# Mutating a nanobody against a Streptomyces carrier domain

A phenylalanine projected from a helix of the target, a carrier domain-containing protein from Streptomyces, with an aspartate and a serine just before it. The binder was a 125-residue nanobody that met this surface with its three CDR loops and part of its framework. All structures, and every gain, loss or tie reported here, were computational estimates rather than measurements.

Target sequence: MTTGPLTGGTTEAGTTAADAAGPYPARIAELWSAALGTPVTAAGHDFFADGGDSFQAALATATVRREWGLEITVQLLIDHPVLREYAERVARLVDER

Starting nanobody: QVQLVESGGGVVQPGRSLRLSCAASGSISSFNIIGWYRQAPGKQRELVASIFVLPGRTNYADSVKGRFTISRDNSKNTMYLQMNSLKPEDTAVYYCYALEDYVVGVRDLGIDVYWGQGTQVTVSS

Modelled complex:
């Protein structure tokens, strides 16, 4: 984790649906791992620079879209390819729903 | 519906250069990702190079970094692959592609992928 806590850090106490998303980087790392077919464990993992291709990016995006019901496209991953930054953006989008 | 047509393939000696072109029947600026894949006999299709249309950033497979350059001319709806210092292992059919990802409502997915028919590149002495 490179920044202070996201709204959904590790806490689950007193949680609304937006707050209950839990640790976004960990869950997103799992979804990215499934799309890439290799483990993603580092917060600094860059989806494309570390080997992801266009189809894997579309798959990862679709999975994240479904997980949190977000109106996102692969453009979010293109704009924020590092796991930590991507997770922070997803958390903000969930909070803004 | 977008059609993609590759050209520029051929037979060349190791160390030489080729430039591939991919002409699109529609605007290439509307896609999220455009680029090139290749497939050698007996191998899986693999990424060569791509352009993330916004912001225009390029991505390359490790095997071609420093030798290949992807570019585009939006006014001609055409992308290019400049291939320098060609090696026998670059022998493959090269396919251009374009990907558009869009949302049709919150839970609906819209992904369109378009492929060219391919152009053969053979690097042989």
């Amino acid at each position: 984790m490179t920044t202070g806590p996201l709204t959904g850090g590790t806490t689950e106490a007193g949680t609304t649906a937006a707050d209950a998303a839990g640790p976004y980087p960990a869950r997103i790392a799992e979804l990215w791992s499934a799309a890439l077919g290799t483990p993603v464990t580092a917060a600094g993992h860059d989806f494309f620079a570390d080997g992801g291709d266009s189809f894997q990016a579309a798959l990862a995006t679709a999975t994240v879209r479904r997980e949190w019901g977000l109106e996102i496209t692969v453009q979010l991953l293109i704009d924020h390819p590092v796991l930590r930054e991507y997770a922070e953006r997803v958390a903000r989008l969930v909070d803004e729903r | 519906q977008v059609q993609l047509v590759e050209s520029g393939g051929g037979v060349v000696q190791p160390g030489r250069s080729l430039r591939l072109s991919c002409a699109a029947s529609g605007s290439i600026s509307s896609f999220n990702i455009i680029g090139w894949y290749r497939q050698a006999p007996g191998k899986q299709r693999e990424l060569v190079a791509s352009i993330f249309v916004l912001p225009g950033r390029t991505n390359y497979a490790d095997s071609v970094k420093g030798r290949f350059t992807i570019s585009r001319d939006n006014s001609k709806n055409t992308m290019y692959l400049q291939m320098n210092s060609l090696k026998p292992e670059d022998t493959a059919v090269y396919y251009c592609y374009a990907l558009e990802d869009y949302v049709v409502g919150v839970r609906d997915l819209g992904i369109d992928v378009y492929w060219g028919q391919g152009t053969q590149v053979t690097v042989s002495s």

Numbering ran sequentially along each chain, without an antibody scheme. Each mutant was built from and compared with the working design, the best so far. Mutated residues always belonged to the binder.

## 1. Phe52Ile, Asp108Gln

Phe52 in CDR2 packed against target Phe48 and Ile78, while Asp108 in CDR3 had no lasting contact. The model suggested that these mutations left affinity far lower than before. No reliable complex emerged. Branched isoleucine may have fitted the hydrophobic patch poorly, though Asp108Gln could have contributed.

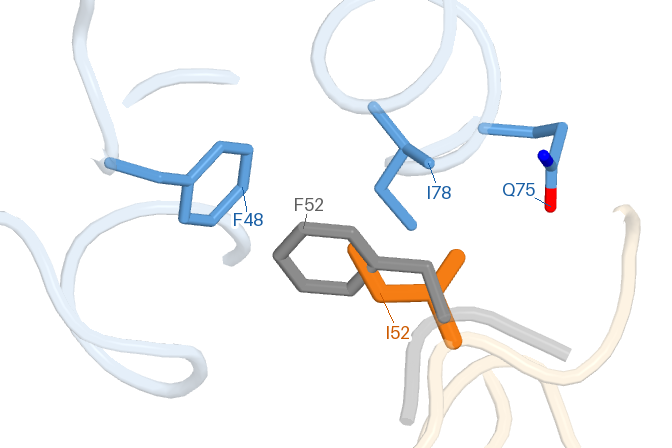
Phe52Ile beside target Phe48, Gln75 and Ile78, with the old side chain gray, the new one orange and target residues blue. The close-ups each come from a single predicted structure, whose polar contacts are dashed; the text counts only contacts that most of the models share.

## 2. Asn32Met, Arg57Trp, Asn59Phe, Val103Phe

Asn32 in CDR1 touched target Val74 and hydrogen-bonded to Gln75. In CDR2, Arg57 bonded to the backbone of target Ile78, and Asn59 grazed Phe48 and Gly52. Val103 in CDR3 rested on target Glu71.

This mutant's predicted affinity trailed far behind the working design's. Its placement was uncertain, plausibly because bulky hydrophobic groups had displaced hydrogen-bonding ones.

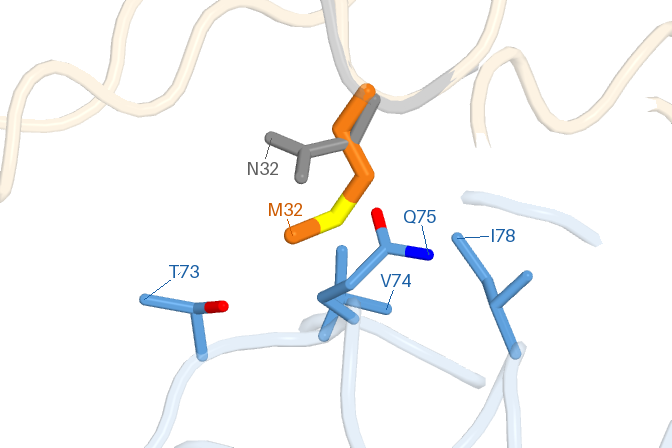
Asn32Met laid onto the earlier design's pose, near target Thr73, Val74, Gln75 and Ile78.

## 3. Tyr97Ile, Val106Asp

Both sites lay in CDR3, where Tyr97 packed on and hydrogen-bonded to target Ser54, and Val106 touched target Gly69 and Glu71. The computed call was that binding was sharply down. With no dependable structure, possible causes included the missing ring at 97 and repulsion between Asp106 and target Glu71.

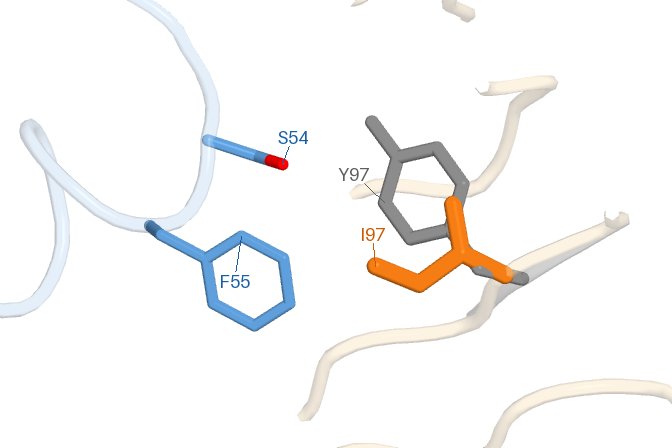
Tyr97Ile next to target Ser54 and Phe55.

## 4. Leu54Arg, Val106Tyr, Leu109Tyr

Leu54 in CDR2 bonded through its backbone to target Gln75. In CDR3, Val106 lay on target Gly69 and Glu71, and Leu109 on target Arg65. With these mutations, the binder was expected to bind better, and it became the working design.

Arg54 kept the backbone bond and added packing on target Gln75. Tyr109 lay against target Arg65 and bonded to the backbone of Leu70, whereas Tyr106 only brushed target Glu71. The longer side chains at 54 and 109 probably helped, although neither was tested alone.

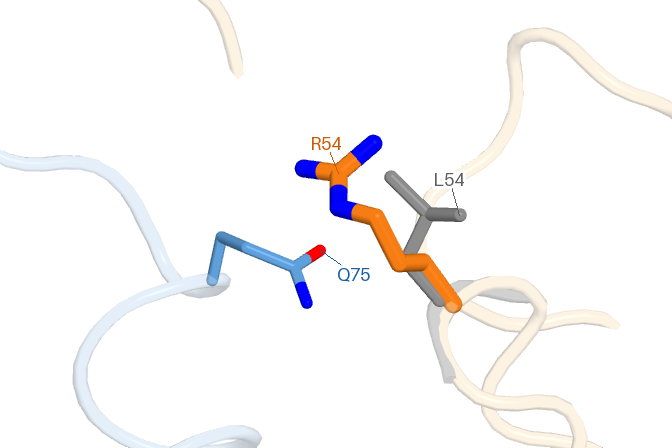
Leu54Arg alongside target Gln75.

## 5. Arg54Gly, Pro55Ser, Tyr106Val, Tyr109Leu

Arg54 held target Gln75, and its CDR2 neighbour Pro55 skimmed target Ile78. Tyr106 grazed target Glu71, while Tyr109 engaged Arg65 and Leu70. The model put affinity far below its previous level and found no convincing pose. Besides undoing both tyrosines, the mutant replaced arginine and a rigid proline with glycine and serine, which may have loosened CDR2.

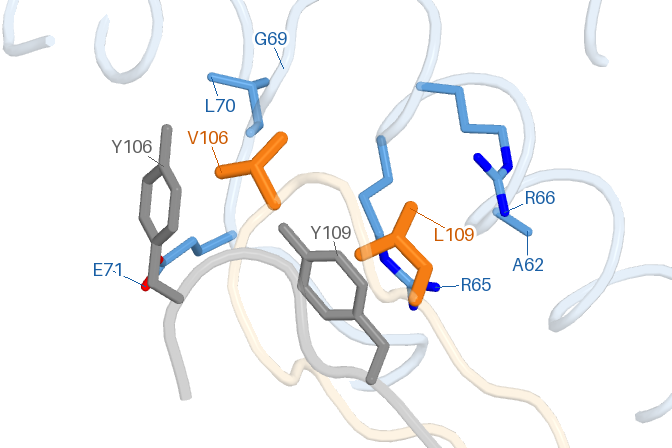
Tyr109Leu and Tyr106Val near target Arg65, Gly69, Leu70 and Glu71.

## 6. Phe52Trp, Gly105Leu, Val113Asn

Phe52 sat on target Phe48 and Ile78. In CDR3, Gly105 barely reached target Glu71, and Val113 packed on target Phe55. Computed affinity fell well short of the working design's, and the binding mode was unresolved. Tryptophan may have been too large, leucine may have strained the loop, or asparagine may have been too polar for the target's ring.

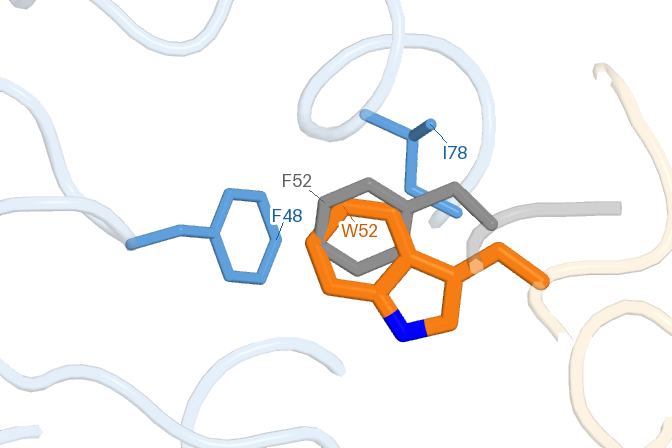
Phe52Trp beside target Phe48 and Ile78.

## 7. Asp101Leu, Tyr109Asp

Asp101 in CDR3 formed a salt bridge with target Arg65, packed on Thr73 and Val74, and bonded to the Val74 backbone. Tyr109 contacted target Arg65 and Leu70. Binding was predicted to be steeply down, with no trustworthy complex. Leucine could not make aspartate's polar bonds, and an acid at 109 apparently could not compensate.

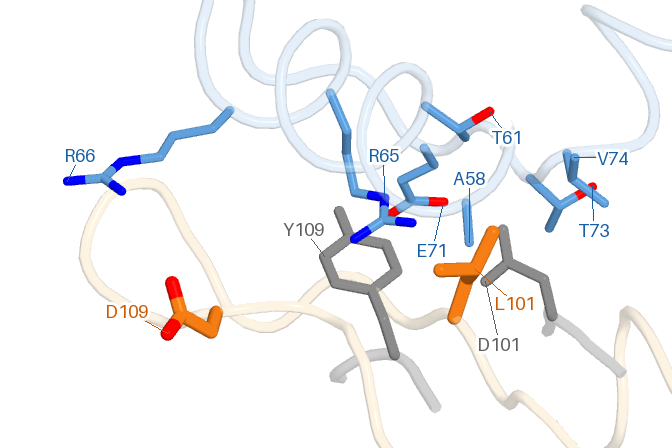
Asp101Leu and Tyr109Asp among target Thr61, Arg65, Glu71, Thr73 and Val74.

## 8. Phe52Leu, Tyr102Met

Phe52 covered target Phe48 and Ile78, and Tyr102 in CDR3 lightly touched target Thr73. The mutant was expected to bind about equally well, so the working design stayed.

Both new residues kept the old contacts, suggesting that position 52 did not strictly need a ring. Binder Arg57 traded its bond to the target Ile78 backbone for a salt bridge with Asp46.

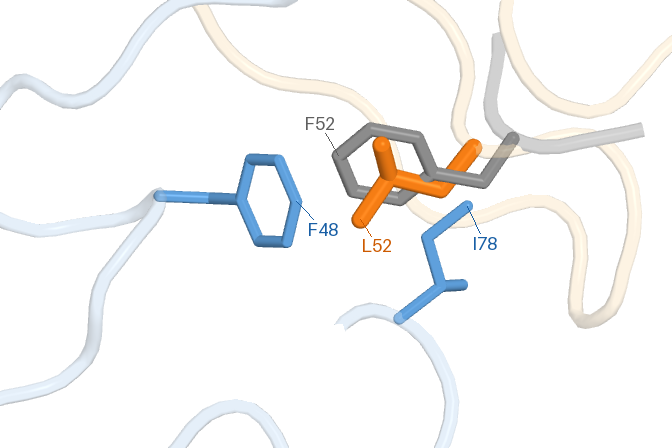
Phe52Leu next to target Phe48 and Ile78.

## 9. Tyr97His, Leu99Ile

Tyr97 and Leu99, both in CDR3, packed on target Ser54, with Tyr97 also hydrogen-bonding to it. The model suggested that this pair lowered affinity.

His97 kept the bond and packed on target Phe55, Ile99 still touched target Ser54, and framework Tyr37 gained a bond to that serine. These contacts did not explain the decline.

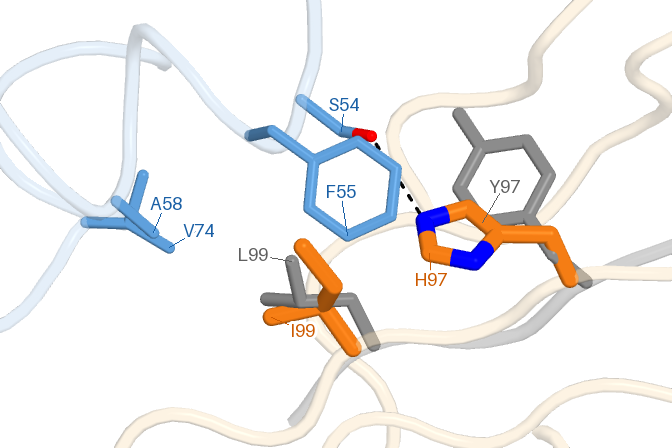
Leu99Ile and Tyr97His near target Ser54, Phe55, Ala58 and Val74.

## 10. Phe52Tyr, Tyr97Phe, Asp101Ser

Phe52 met target Phe48 and Ile78, Tyr97 bonded to target Ser54, and Asp101 linked target Arg65 with the Val74 backbone. Predicted affinity lagged far behind the working design's, and no credible pose was found. Losing the charge at 101 was a plausible cause, as was adding a hydroxyl to the hydrophobic contact at 52.

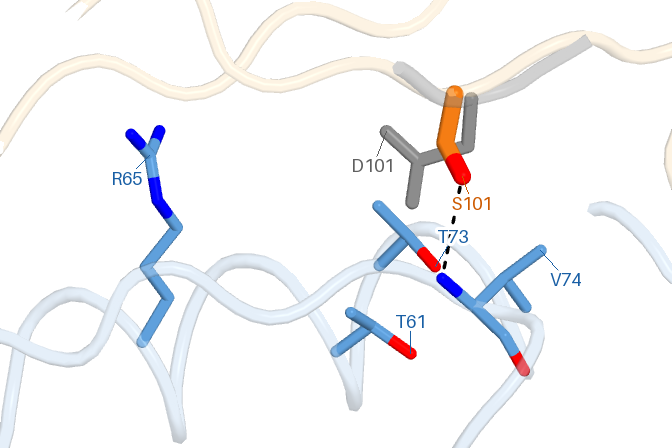
Asp101Ser near target Thr61, Arg65, Thr73 and Val74.

## 11. Asn32Tyr, Arg54His, Asp101Tyr, Gly105Ser

Asn32 and Arg54 both bonded to target Gln75, Asp101 held target Arg65 and Val74, and Gly105 grazed target Glu71. The computed verdict was that binding was heavily down. The model could not place the binder reliably. Tyrosines may have crowded the space around target Val74 while removing the polar bonds of two small residues.

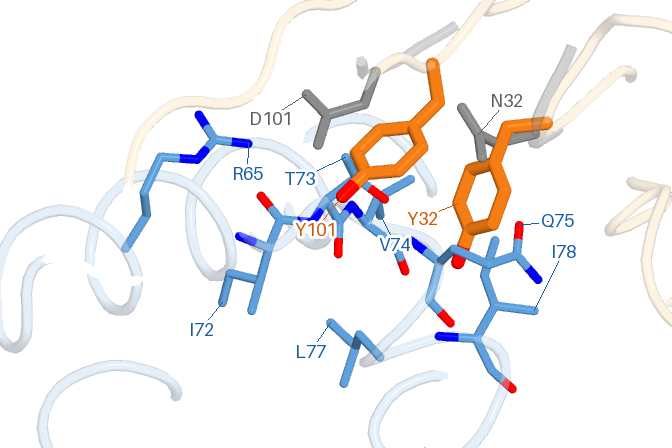
Asp101Tyr and Asn32Tyr laid onto the earlier design's pose, near target Arg65, Thr73, Val74 and Gln75.

## 12. Leu99Phe, Glu100Arg

Leu99 packed on target Ser54, while the adjacent Glu100 had no stable contact. The binder carrying both mutations was predicted to bind much better, and it became the working design.

Phe99 reached target Ala58 and Val74 as well as Ser54, although binder Tyr97 lost its hold on that serine. The larger ring probably filled space between the target's helices. Arg100 made no steady contact, but an effect on charge or loop shape remained possible.

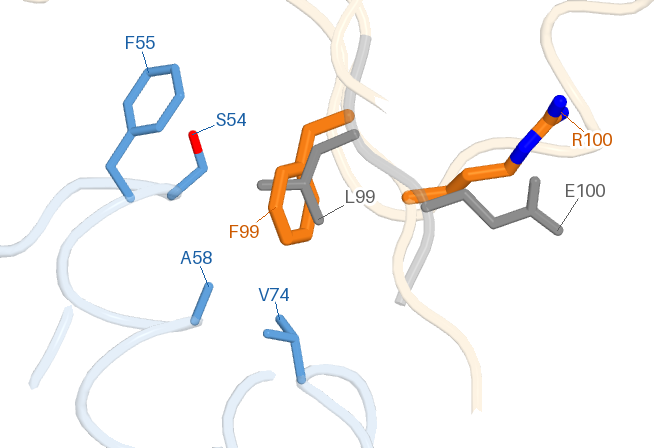
Leu99Phe and Glu100Arg with target Ser54, Phe55, Ala58 and Val74.

## 13. Asn59Tyr, Ile111Pro

Asn59 skimmed target Phe48, Ala49 and Gly52, and Ile111 in CDR3 just reached target Ala58. The model suggested that these mutations left affinity much lower.

Tyr59 remained marginal, and Pro111 packed on target Ala58. Binder Tyr97 regained its bond to target Ser54, and binder Val103 met target Arg65. However, binder Tyr109 left that arginine and binder Tyr37 lost its bond to target Asp53. Proline may have reshaped CDR3 unfavorably.

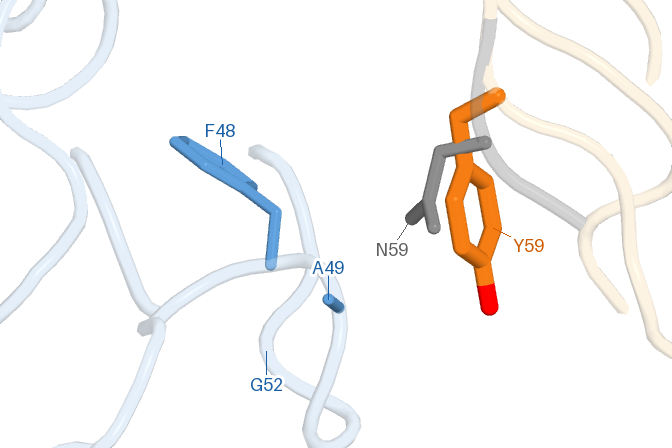
Asn59Tyr beside target Phe48, Ala49 and Gly52.

## 14. Asn32Glu, Arg54Glu, Tyr102Ser, Val113Leu

Asn32 and Arg54 hydrogen-bonded to target Gln75, on which Arg54 also packed. Tyr102 brushed target Thr73, and Val113 lay on target Phe55. Modelled affinity was far below that of the working design.

Glu32 packed on target Val74, but of the contacts with target Gln75 only the backbone bond from Glu54 survived. Ser102 and Leu113 kept their predecessors' contacts, while Phe99 slipped off target Ser54. The weakened grip on the glutamine was a likely cause, perhaps compounded by extra negative charge near target Asp79.

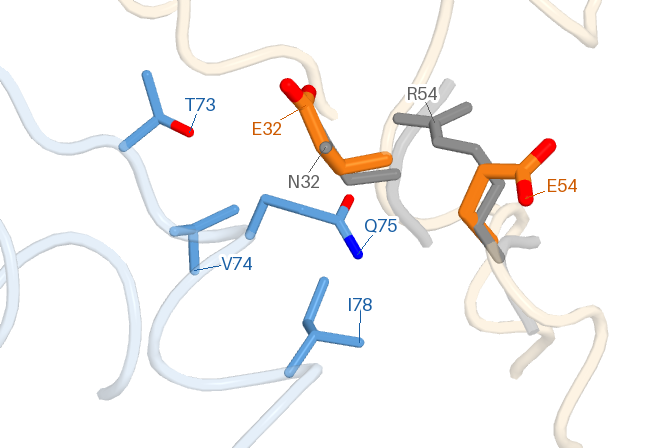
Arg54Glu and Asn32Glu near target Thr73, Val74, Gln75 and Ile78.

## 15. Asn59Ser, Tyr109His

Asn59 lightly touched target Phe48, Ala49 and Gly52, while Tyr109 now spanned target Thr61, Ala62 and Arg65. The prediction was that binding was down.

Ser59 made no lasting contact. His109 kept target Arg65 and bonded to Glu71, but no longer covered Thr61 or Ala62. Binder Arg54 also lost a bond to target Gln75. The new hydrogen bond seemed a poor exchange for tyrosine's broader packing.

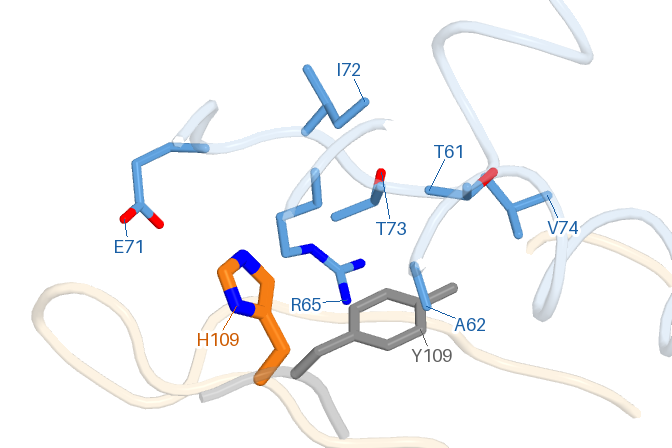
Tyr109His among target Thr61, Ala62, Arg65 and Glu71.

## 16. Tyr97Phe, Val104Thr, Arg107Ser

Within CDR3, Tyr97 now only grazed target Ser54, Val104 had no steady partner, and Arg107 brushed target Arg65. The mutant was expected to bind about as well as the working design, which was retained.

Phe97 and Thr104 stayed peripheral, so the tyrosine hydroxyl seemed dispensable here. Ser107 bonded to target Glu71 and, through its backbone, to Arg65, without a net predicted benefit.

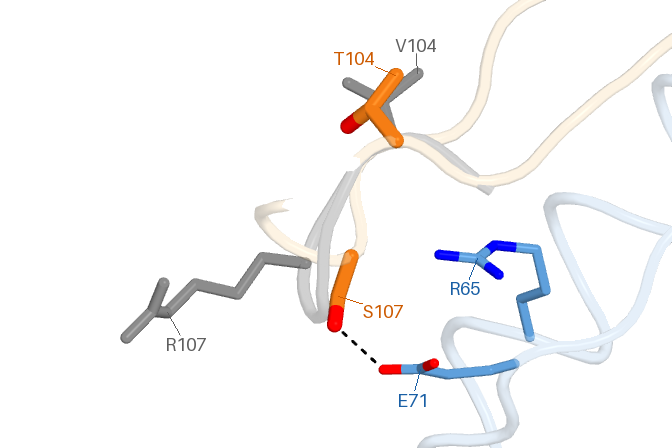
Arg107Ser and Val104Thr near target Arg65 and Glu71.

## 17. Ile33Asp, Tyr97Phe, Arg107Ser, Asp112Glu

Ile33 in CDR1 packed on target Ser54 and Ile78. Tyr97 and Arg107 barely reached target Ser54 and Arg65, respectively, and Asp112 in CDR3 had no stable contact. The model suggested that these mutations raised affinity, and the mutant became the working design.

Asp33 packed on and hydrogen-bonded to target Ser54, while the other new residues made little or no contact. Binder Arg57 left the target Ile78 backbone to form a salt bridge with Asp46 and pack on Phe48. Phe99 exchanged target Ala58 for Phe55, and Arg54 lost a bond to target Gln75. Because Tyr97Phe and Arg107Ser had appeared in a neutral mutant, Ile33Asp was the likeliest contributor, though it was never isolated.

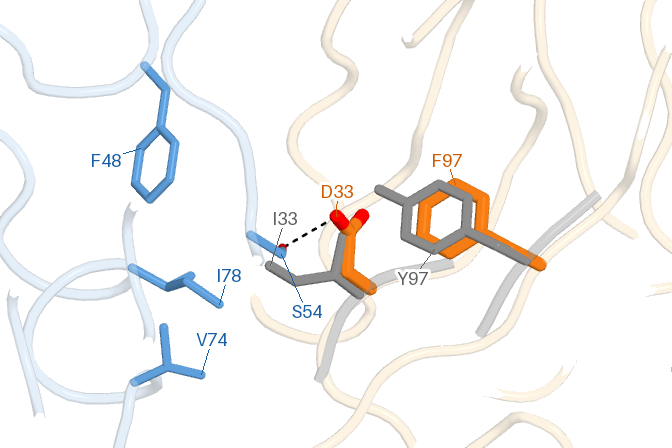
Ile33Asp and Tyr97Phe with target Phe48, Ser54, Val74 and Ile78.

## The final design and what the predictions favored

The best design combined the mutations of mutants 4, 12 and 17. It had a confidently modelled interface and was predicted to bind far better than the start.

Final nanobody: QVQLVESGGGVVQPGRSLRLSCAASGSISSFNDIGWYRQAPGKQRELVASIFVRPGRTNYADSVKGRFTISRDNSKNTMYLQMNSLKPEDTAVYYCFAFRDYVVGYSDYGIEVYWGQGTQVTVSS

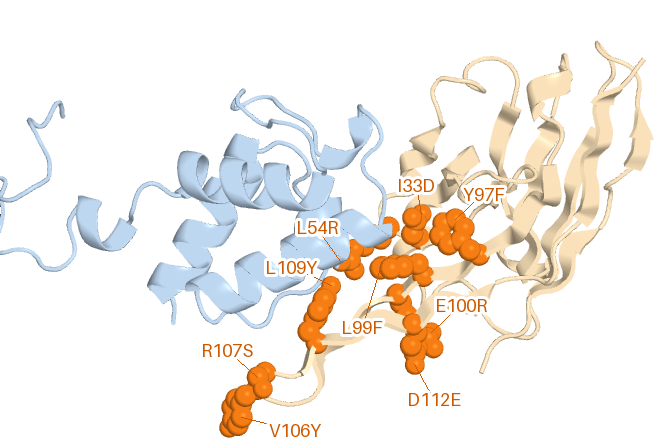
The final complex, with the target pale blue, the binder pale orange and side chains that differ from the start as orange spheres.

The predictions favored hydrophobic cover for target Phe55, supplied by binder Tyr37, Phe99, Ile111, Val113 and Trp115. Beside it, target Asp53 and Ser54 took hydrogen bonds from binder Tyr37 and Asp33. Binder position 52 suited phenylalanine or leucine against target Phe48 and Ile78, with binder Arg57 reaching target Asp46.

Target Val74 and Gln75 favored polar partners: binder Asn32, Arg54 and Asp101. The last kept its bond to the Val74 backbone, though its salt bridge was absent from the final model. Along target Ala58, Thr61, Ala62 and Arg65, the preferred cover was a broad tyrosine ring at binder 109.

Since mutations always came in groups, the warnings were tentative. The predictions argued against replacing binder Asn32 or Asp101, putting isoleucine, tyrosine or tryptophan at 52, placing glutamate near target Gln75, shrinking Tyr109, or introducing proline at 111.